A tyrosine flanked by leucines stands out on the helical surface of this target, a bacterial RCK N-terminal domain-containing protein. Nearby, a histidine and several glutamines mix polar groups into the nonpolar surface.

Target sequence: MRVLILGCGRLTTTLVPDLAGDDVEITILSRDRECLESVSDIPGVEVVLTVEPTMQDYLQLAGVDTADIFLALSDDDHRNALTAQIARYIFNVPKVICHLDNPQLQILYAGLGLDVVGYSFGLLQDIRQSIAK

Starting minibinder, 75 residues: SPLNFDLPEEEFEKKAAEYAQEIAEEFYTEQWGETLSDEELEEIIDESAESLKESLIEMYKVYQKLKAEEAAAAN

Backbone model:
Amino acid sequence: MRVLILGCGRLTTTLVPDLAGDDVEITILSRDRECLESVSDIPGVEVVLTVEPTMQDYLQLAGVDTADIFLALSDDDHRNALTAQIARYIFNVPKVICHLDNPQLQILYAGLGLDVVGYSFGLLQDIRQSIAK
Amino acid sequence: SPLNFDLPEEEFEKKAAEYAQEIAEEFYTEQWGETLSDEELEEIIDESAESLKESLIEMYKVYQKLKAEEAAAAN
């Protein structure tokens, strides 16, 4: 199973140790050298340092055209949405998951059929209700 | 896909703008039509439709570049 991850932040560094294992090859594409170094020693993990992780050439060098799973986990919602759509609709990656922080964008891209993860209005409302009680 | 990525760029951009507006109107009106003012709803729709349109145009450029590279490699 080949997993390509865009971005190296808290989500990636938390997820990768749990996801790594037998028959799982993980490639992480990021501009954050220090973060990539923090996960590069994990067996089955390959890191790709790039200035422009949304560019087609870097996605292809990282293996998007043969990936089984693509995870858009960068800290930029627009970059995540764009690269997730490229992976799903242009490179036909069978499983694409897109992290979005902005609830408006979550509604939009989930409505378009992307598999979106992130905060929901229900969670934010629960937090607000807890503050007010 | 409701959009034809083989269209000329100007025609694709028109179709992408129309599609993005329609989708944003449908989804946000369903989600917030009962809770936001008409002005607040229109602003959110306009901002989100512009974001989706820009994303679709960038996807179009990626598609066209890949298609051109494949044509060049076949020669």
């Amino acid at each position: 199973m080949r997993v390509l991850i865009l971005g190296c932040g808290r989500l990636t560094t938390t997820l990768v140790p749990d996801l790594a294992g037998d028959d799982v090859e993980i490639t992480i594409l990021s501009r954050d050298r220090e973060c990539l170094e923090s996960v590069s020693d994990i067996p089955g993990v390959e890191v790709v340092l790039t200035v422009e992780p949304t560019m087609q050439d870097y996605l292809q060098l990282a293996g998007v055209d043969t990936a089984d799973i693509f995870l858009a986990l960068s800290d930029d919602d627009h970059r995540n949405a764009l690269t997730a759509q490229i992976a799903r609709y242009i490179f036909n990656v069978p499983k694409v998951i897109c992290h979005l922080d902005n609830p408006q964008l979550q509604i939009l891209y989930a409505g378009l059929g992307l598999d979106v993860v992130g905060y929901s209005f229900g969670l934010l409302q629960d937090i607000r209700q807890s503050i007010a009680k | 896909s409701p959009l034809n990525f083989d269209l000329p760029e100007e025609e694709f951009e028109k179709k992408a703008a129309e599609y993005a507006q329609e989708i944003a109107e449908e989804f946000y009106t369903e989600q917030w039509g009962e809770t936001l003012s008409d002005e607040e709803l229109e602003e959110i729709i306009d901002e989100s439709a512009e974001s989706l349109k820009e994303s679709l145009i960038e996807m179009y450029k990626v598609y066209q570049k890949l298609k051109a590279e494949e044509a060049a490699a076949a020669n």

Every structure here is predicted, and every effect on binding is computed from those models rather than measured. Each mutant is made from, and compared with, the parent sequence, meaning the best design so far.

## Mutant 1: L52R

L52, in the binder's second helix, nestles against target L108, Y109 and L112. What happens when it becomes arginine?

Prediction: The modelled interaction gets weaker, so leucine stays. The mutant cannot be placed reliably on the target, probably because burying a charge among nonpolar side chains is costly.

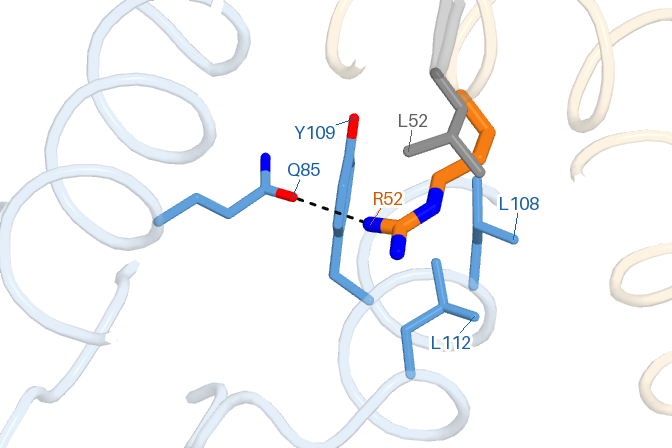
L52R with target Q85, L108, Y109 and L112, showing the old side chain in gray, the new in orange and target residues in blue. Here and below, any dashes link polar atoms that lie close in one sampled model; the description keeps to bonds found in a majority of the models.

## Mutant 2: Y28L and S51Q

Binder Y28 touches target Q104, I107 and L108 and hydrogen-bonds to the Q104 backbone, while binder S51 bonds to target H78. How do leucine at 28 and glutamine at 51 fare?

Prediction: Predicted affinity rises sharply, and both edits enter the parent sequence. L28 still meets Q104 and I107. Q51 keeps the H78 bond, bonds to target Y109 and rests against L105 and Y109; binder E47 also gains a bond to Q104. Glutamine's longer reach may help, but neither edit can be credited alone.

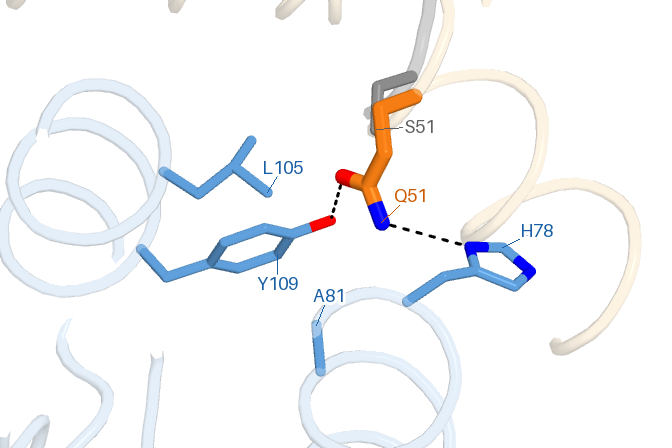
S51Q with target H78, A81, L105 and Y109.

## Mutant 3: Y19V

In the binder's first helix, Y19 leans on target L112. What does the smaller valine do here?

Prediction: The edit is predicted to diminish binding greatly and is dropped. V19 has no lasting contact with the target, and binder W32 loses target P103 and Q104. Valine is probably too short to reach L112, and its branched shape is less suited to a helix.

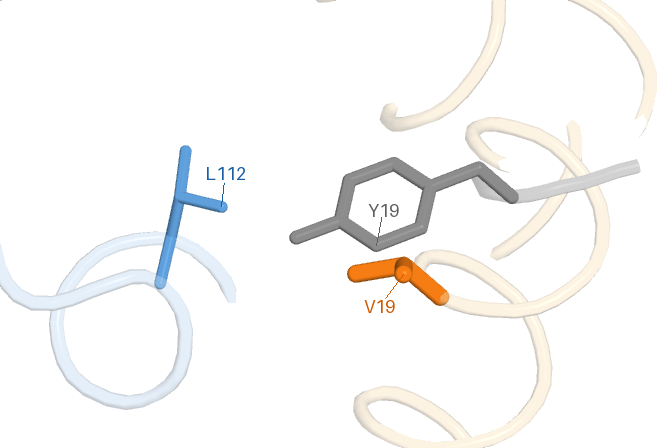
Y19V with target L112.

## Mutant 4: Q51A and L66Y

Binder Q51 hydrogen-bonds to target H78 and Y109, and binder L66 touches target F91. What follows from alanine at 51 with tyrosine at 66?

Prediction: Predicted affinity falls steeply, and neither edit is kept. A51 only grazes target L105 and Y109, while Y66 meets target I90 and F91. The bond from binder E47 to target Q104 also disappears. Lost hydrogen bonds are a plausible cause, though the tyrosine may share the blame.

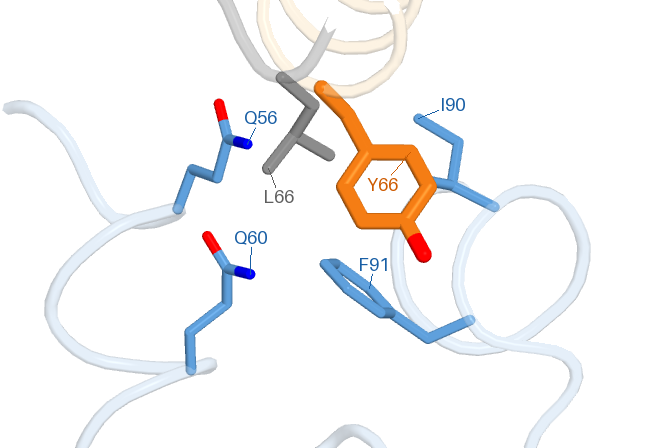
L66Y with target Q56, Q60, I90 and F91.

## Mutant 5: S55D

Binder S55 hydrogen-bonds to target Q85. How does a negatively charged aspartate compare?

Prediction: S55D is predicted to boost binding and joins the parent sequence. D55 keeps the Q85 bond, adds one to target Y109 and lies against target L82, although some contacts elsewhere are lost. Its larger polar group seems able to span both hydrogen-bond partners.

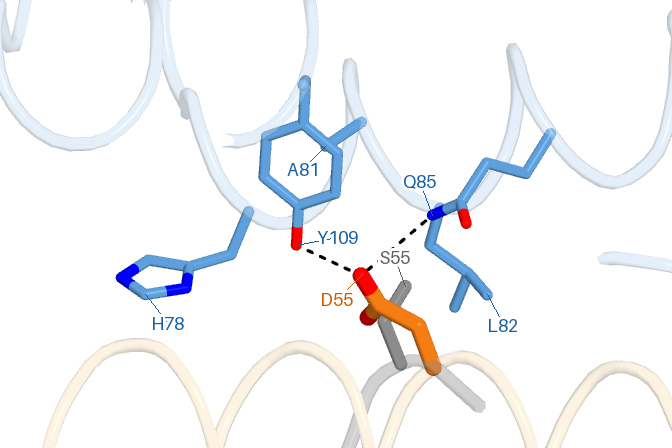
S55D with target H78, A81, L82, Q85 and Y109.

## Mutant 6: Q51H

Binder Q51 now rests against target H78 and hydrogen-bonds to it. What if it becomes histidine?

Prediction: Predicted affinity holds about steady, and glutamine stays. H51 touches H78 without the hydrogen bond, suggesting that this bond is dispensable when a similarly sized polar side chain fills the space.

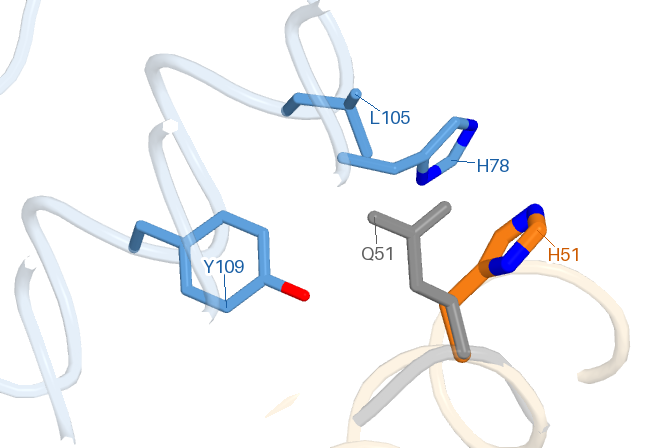
Q51H with target H78, L105 and Y109.

## Mutant 7: Q31T

Binder Q31 lies against target I107. Does a shorter, branched threonine make a difference?

Prediction: The modelled interaction is essentially unchanged, so the parent sequence stands. T31 also reaches I107, a contact that apparently does not need glutamine's length or amide.

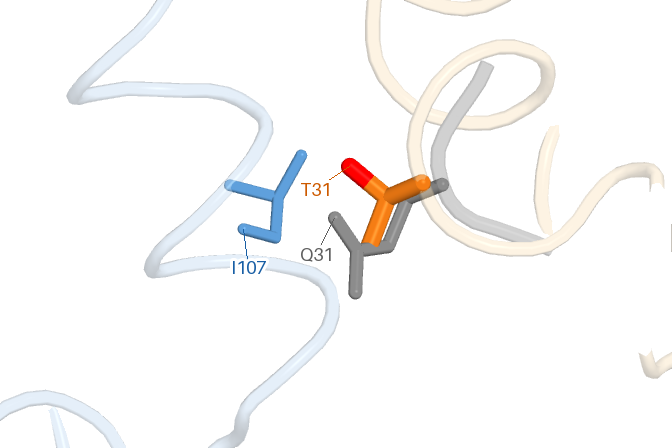
Q31T with target I107.

## Mutant 8: Y63M

Binder Y63 just brushes target I90. What comes of exchanging its ring for a flexible methionine?

Prediction: Binding is expected to stay much the same, and the edit is not adopted. M63 settles against I90, while binder V62 trades target I86 for I90. The packing may be rearranged more than improved.

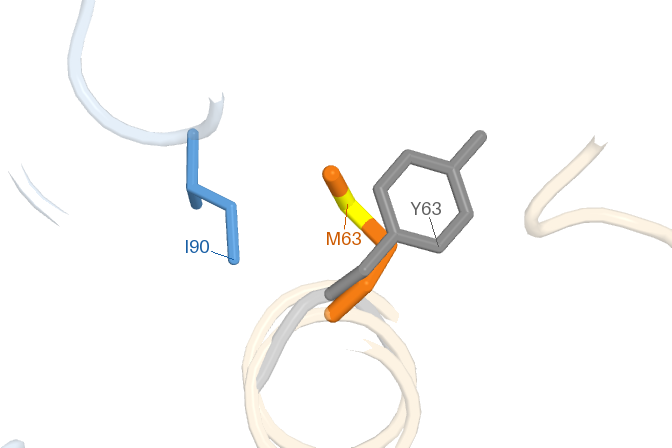
Y63M with target I90.

## Mutant 9: D55Y

Binder D55 touches target L82 and bonds to Q85 and Y109. How does tyrosine, with its ring and hydroxyl, fare there?

Prediction: The modelled interaction gets much weaker, and aspartate remains. No dependable bound arrangement emerges, so the new contacts are unknown. The ring is probably too bulky for a space that accommodates serine or aspartate.

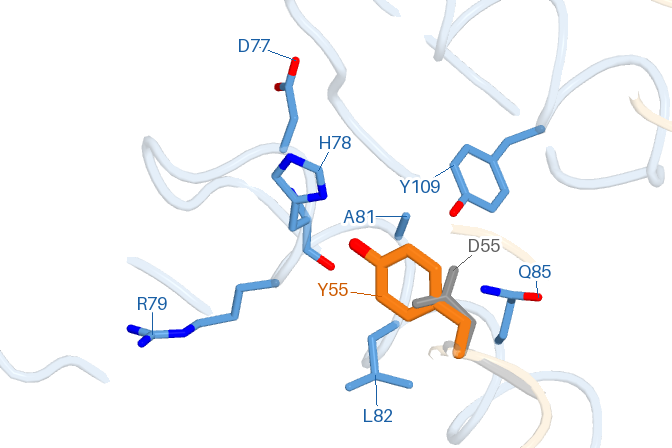
D55Y, laid onto the parent's pose, with target residues including H78, L82, Q85 and Y109.

## Mutant 10: M59H

Binder M59 stretches along target Q85, Y89 and I90. What does histidine do in its place?

Prediction: Predicted affinity falls a long way, so methionine is retained. The binder sits differently, with H59 against target H78, A81, L82 and Y109, bonding to Q85, Y109 and the H78 backbone. These new bonds apparently cannot make up for losing the original fit.

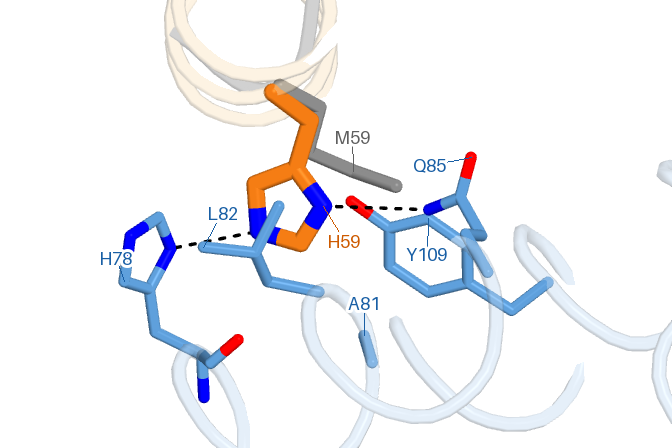
M59H, with the old binder laid onto the new pose, beside target H78, A81, L82, Q85 and Y109.

## Mutant 11: I23K

Binder I23 makes a nonpolar contact with target L112. What is the effect of a positively charged lysine?

Prediction: The modelled interaction gets stronger, and I23K is carried forward. K23 still touches L112, binder F27 now does too, and binder L28 and E47 regain target Q104. Lysine may lay its carbon chain on the leucine while leaving its charge in water, though its own contacts do not explain the gain.

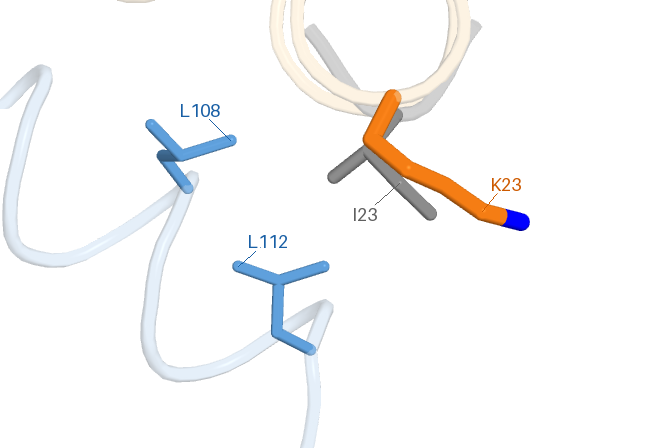
I23K with target L108 and L112.

## Mutant 12: D55N

Binder D55 still bonds to target Q85 and Y109 and touches L82. What happens with asparagine, its uncharged counterpart?

Prediction: Predicted affinity scarcely moves, and the parent sequence keeps aspartate. N55 retains L82 and the Y109 bond but loses Q85, while binder Q51 gains a bond to Y109. Size and hydrogen bonding seem to matter more here than charge.

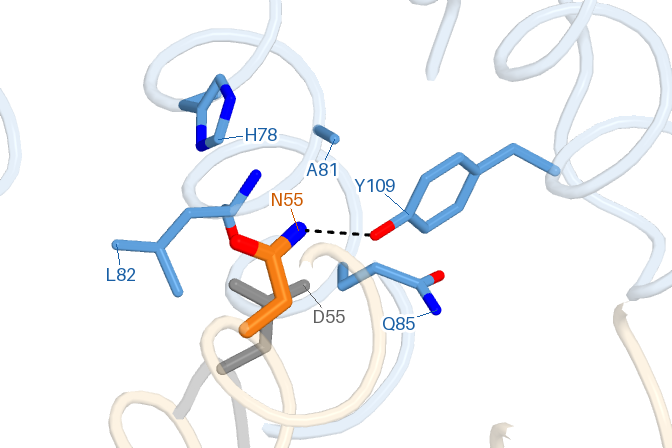
D55N with target H78, A81, L82, Q85 and Y109.

## Mutant 13: F27M

Binder F27 covers target G111 and L112. How does methionine, also nonpolar, compare?

Prediction: This edit is predicted to diminish binding and is set aside. M27 keeps G111 but meets target L108 instead of L112. Glycine has no side chain, and a flat ring may cover the resulting shallow surface better than a thin chain does.

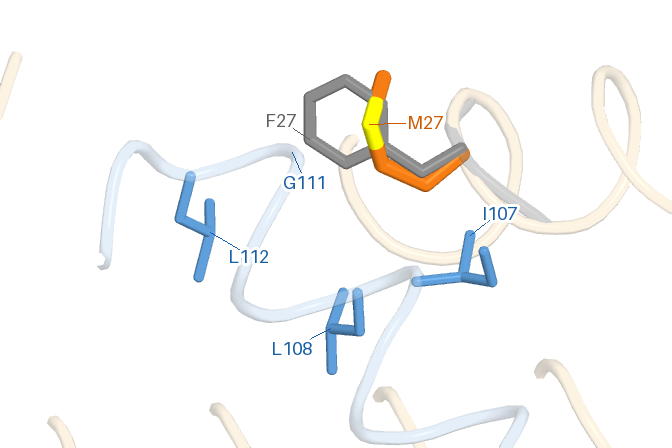
F27M with target I107, L108, G111 and L112.

## Mutant 14: P8E and M59F

Binder P8 lies in a loop without a regular target partner, while M59 touches target Q85, Y89 and I90. What do glutamate at 8 and phenylalanine at 59 bring?

Prediction: The modelled interaction gets far weaker, and both edits are discarded. F59 adds target I86 to the old contacts, but binder E47 and S48 lose their bonds to target Q104, as does D55 to Q85. The rigid ring may nudge the helix out of place, though an effect of P8E cannot be excluded.

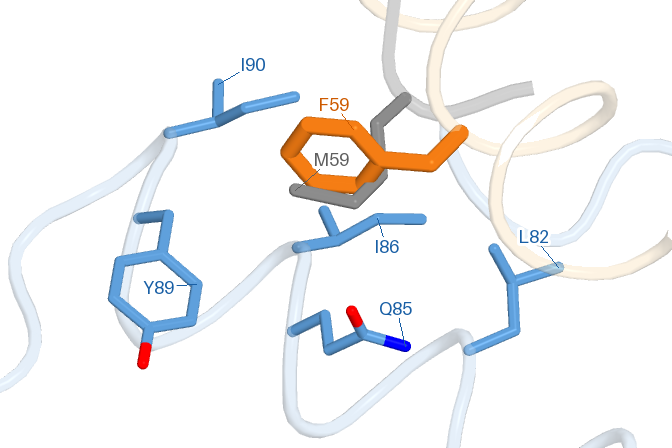
M59F with target L82, Q85, I86, Y89 and I90.

## Mutant 15: N4D and Q31A

Binder N4, in a loop, makes no consistent target contact, and Q31 touches target I107. What if they become aspartate and alanine, respectively?

Prediction: Little change in binding is predicted, and neither edit is taken up. D4 finds no stable partner and even A31 reaches I107, again suggesting that position 31 is undemanding.

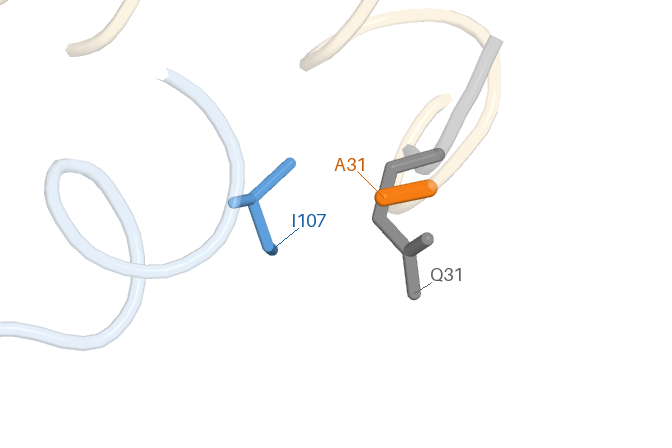
Q31A with target I107.

## Mutant 16: F5V

Binder F5 is another loop residue without sustained target contact. Does shrinking it to valine matter?

Prediction: Predicted affinity stays roughly level, leaving the parent sequence as it is. Binder L66 gains target Q56 and V62 loses target I86, but V5 forms no lasting contact, which probably explains the indifference.

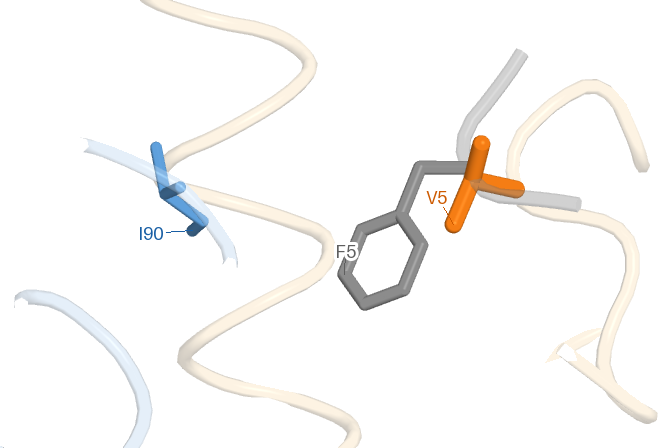
F5V with target I90.

## What the target wants

The best design carries I23K, Y28L, S51Q and S55D. Its interface is modelled with confidence, and its predicted binding is far stronger than that of the start.

Final sequence: SPLNFDLPEEEFEKKAAEYAQEKAEEFLTEQWGETLSDEELEEIIDESAEQLKEDLIEMYKVYQKLKAEEAAAAN

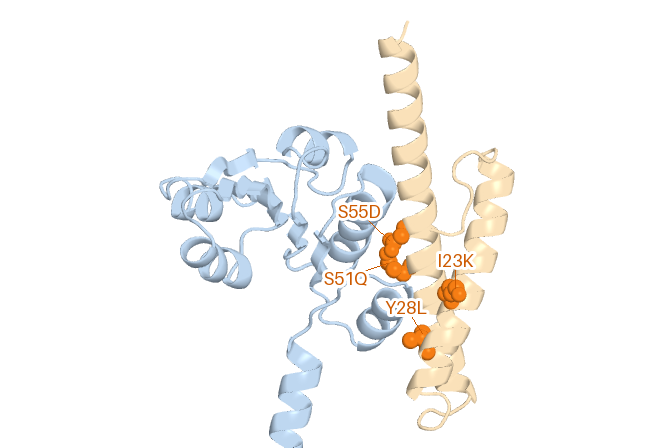
The final complex, with the target pale blue, the binder pale orange and side chains that differ from the start as orange spheres.

On the binder's first helix, the predictions favor aromatic rings at 19 and 27 against target L112, with lysine preferred to isoleucine at 23. Binder L28 and W32 cover target Q104 and I107, though neither was tested alone.

On the second helix, they favor leucine at 52 against target L108 and L112, and flexible methionine at 59 along target Q85, Y89 and I90. The polar patch of target H78, Q85 and Y109 suits glutamine or histidine at 51 and aspartate or asparagine at 55. Binder positions 4, 5, 31 and 63 tolerate the edits tried.

The predictions argue against arginine at 52, a bulky ring at 55, giving up the rings at 19 or 27, and histidine at 59. Phenylalanine at 59 and alanine at 51 also look risky, although each was seen only alongside another edit.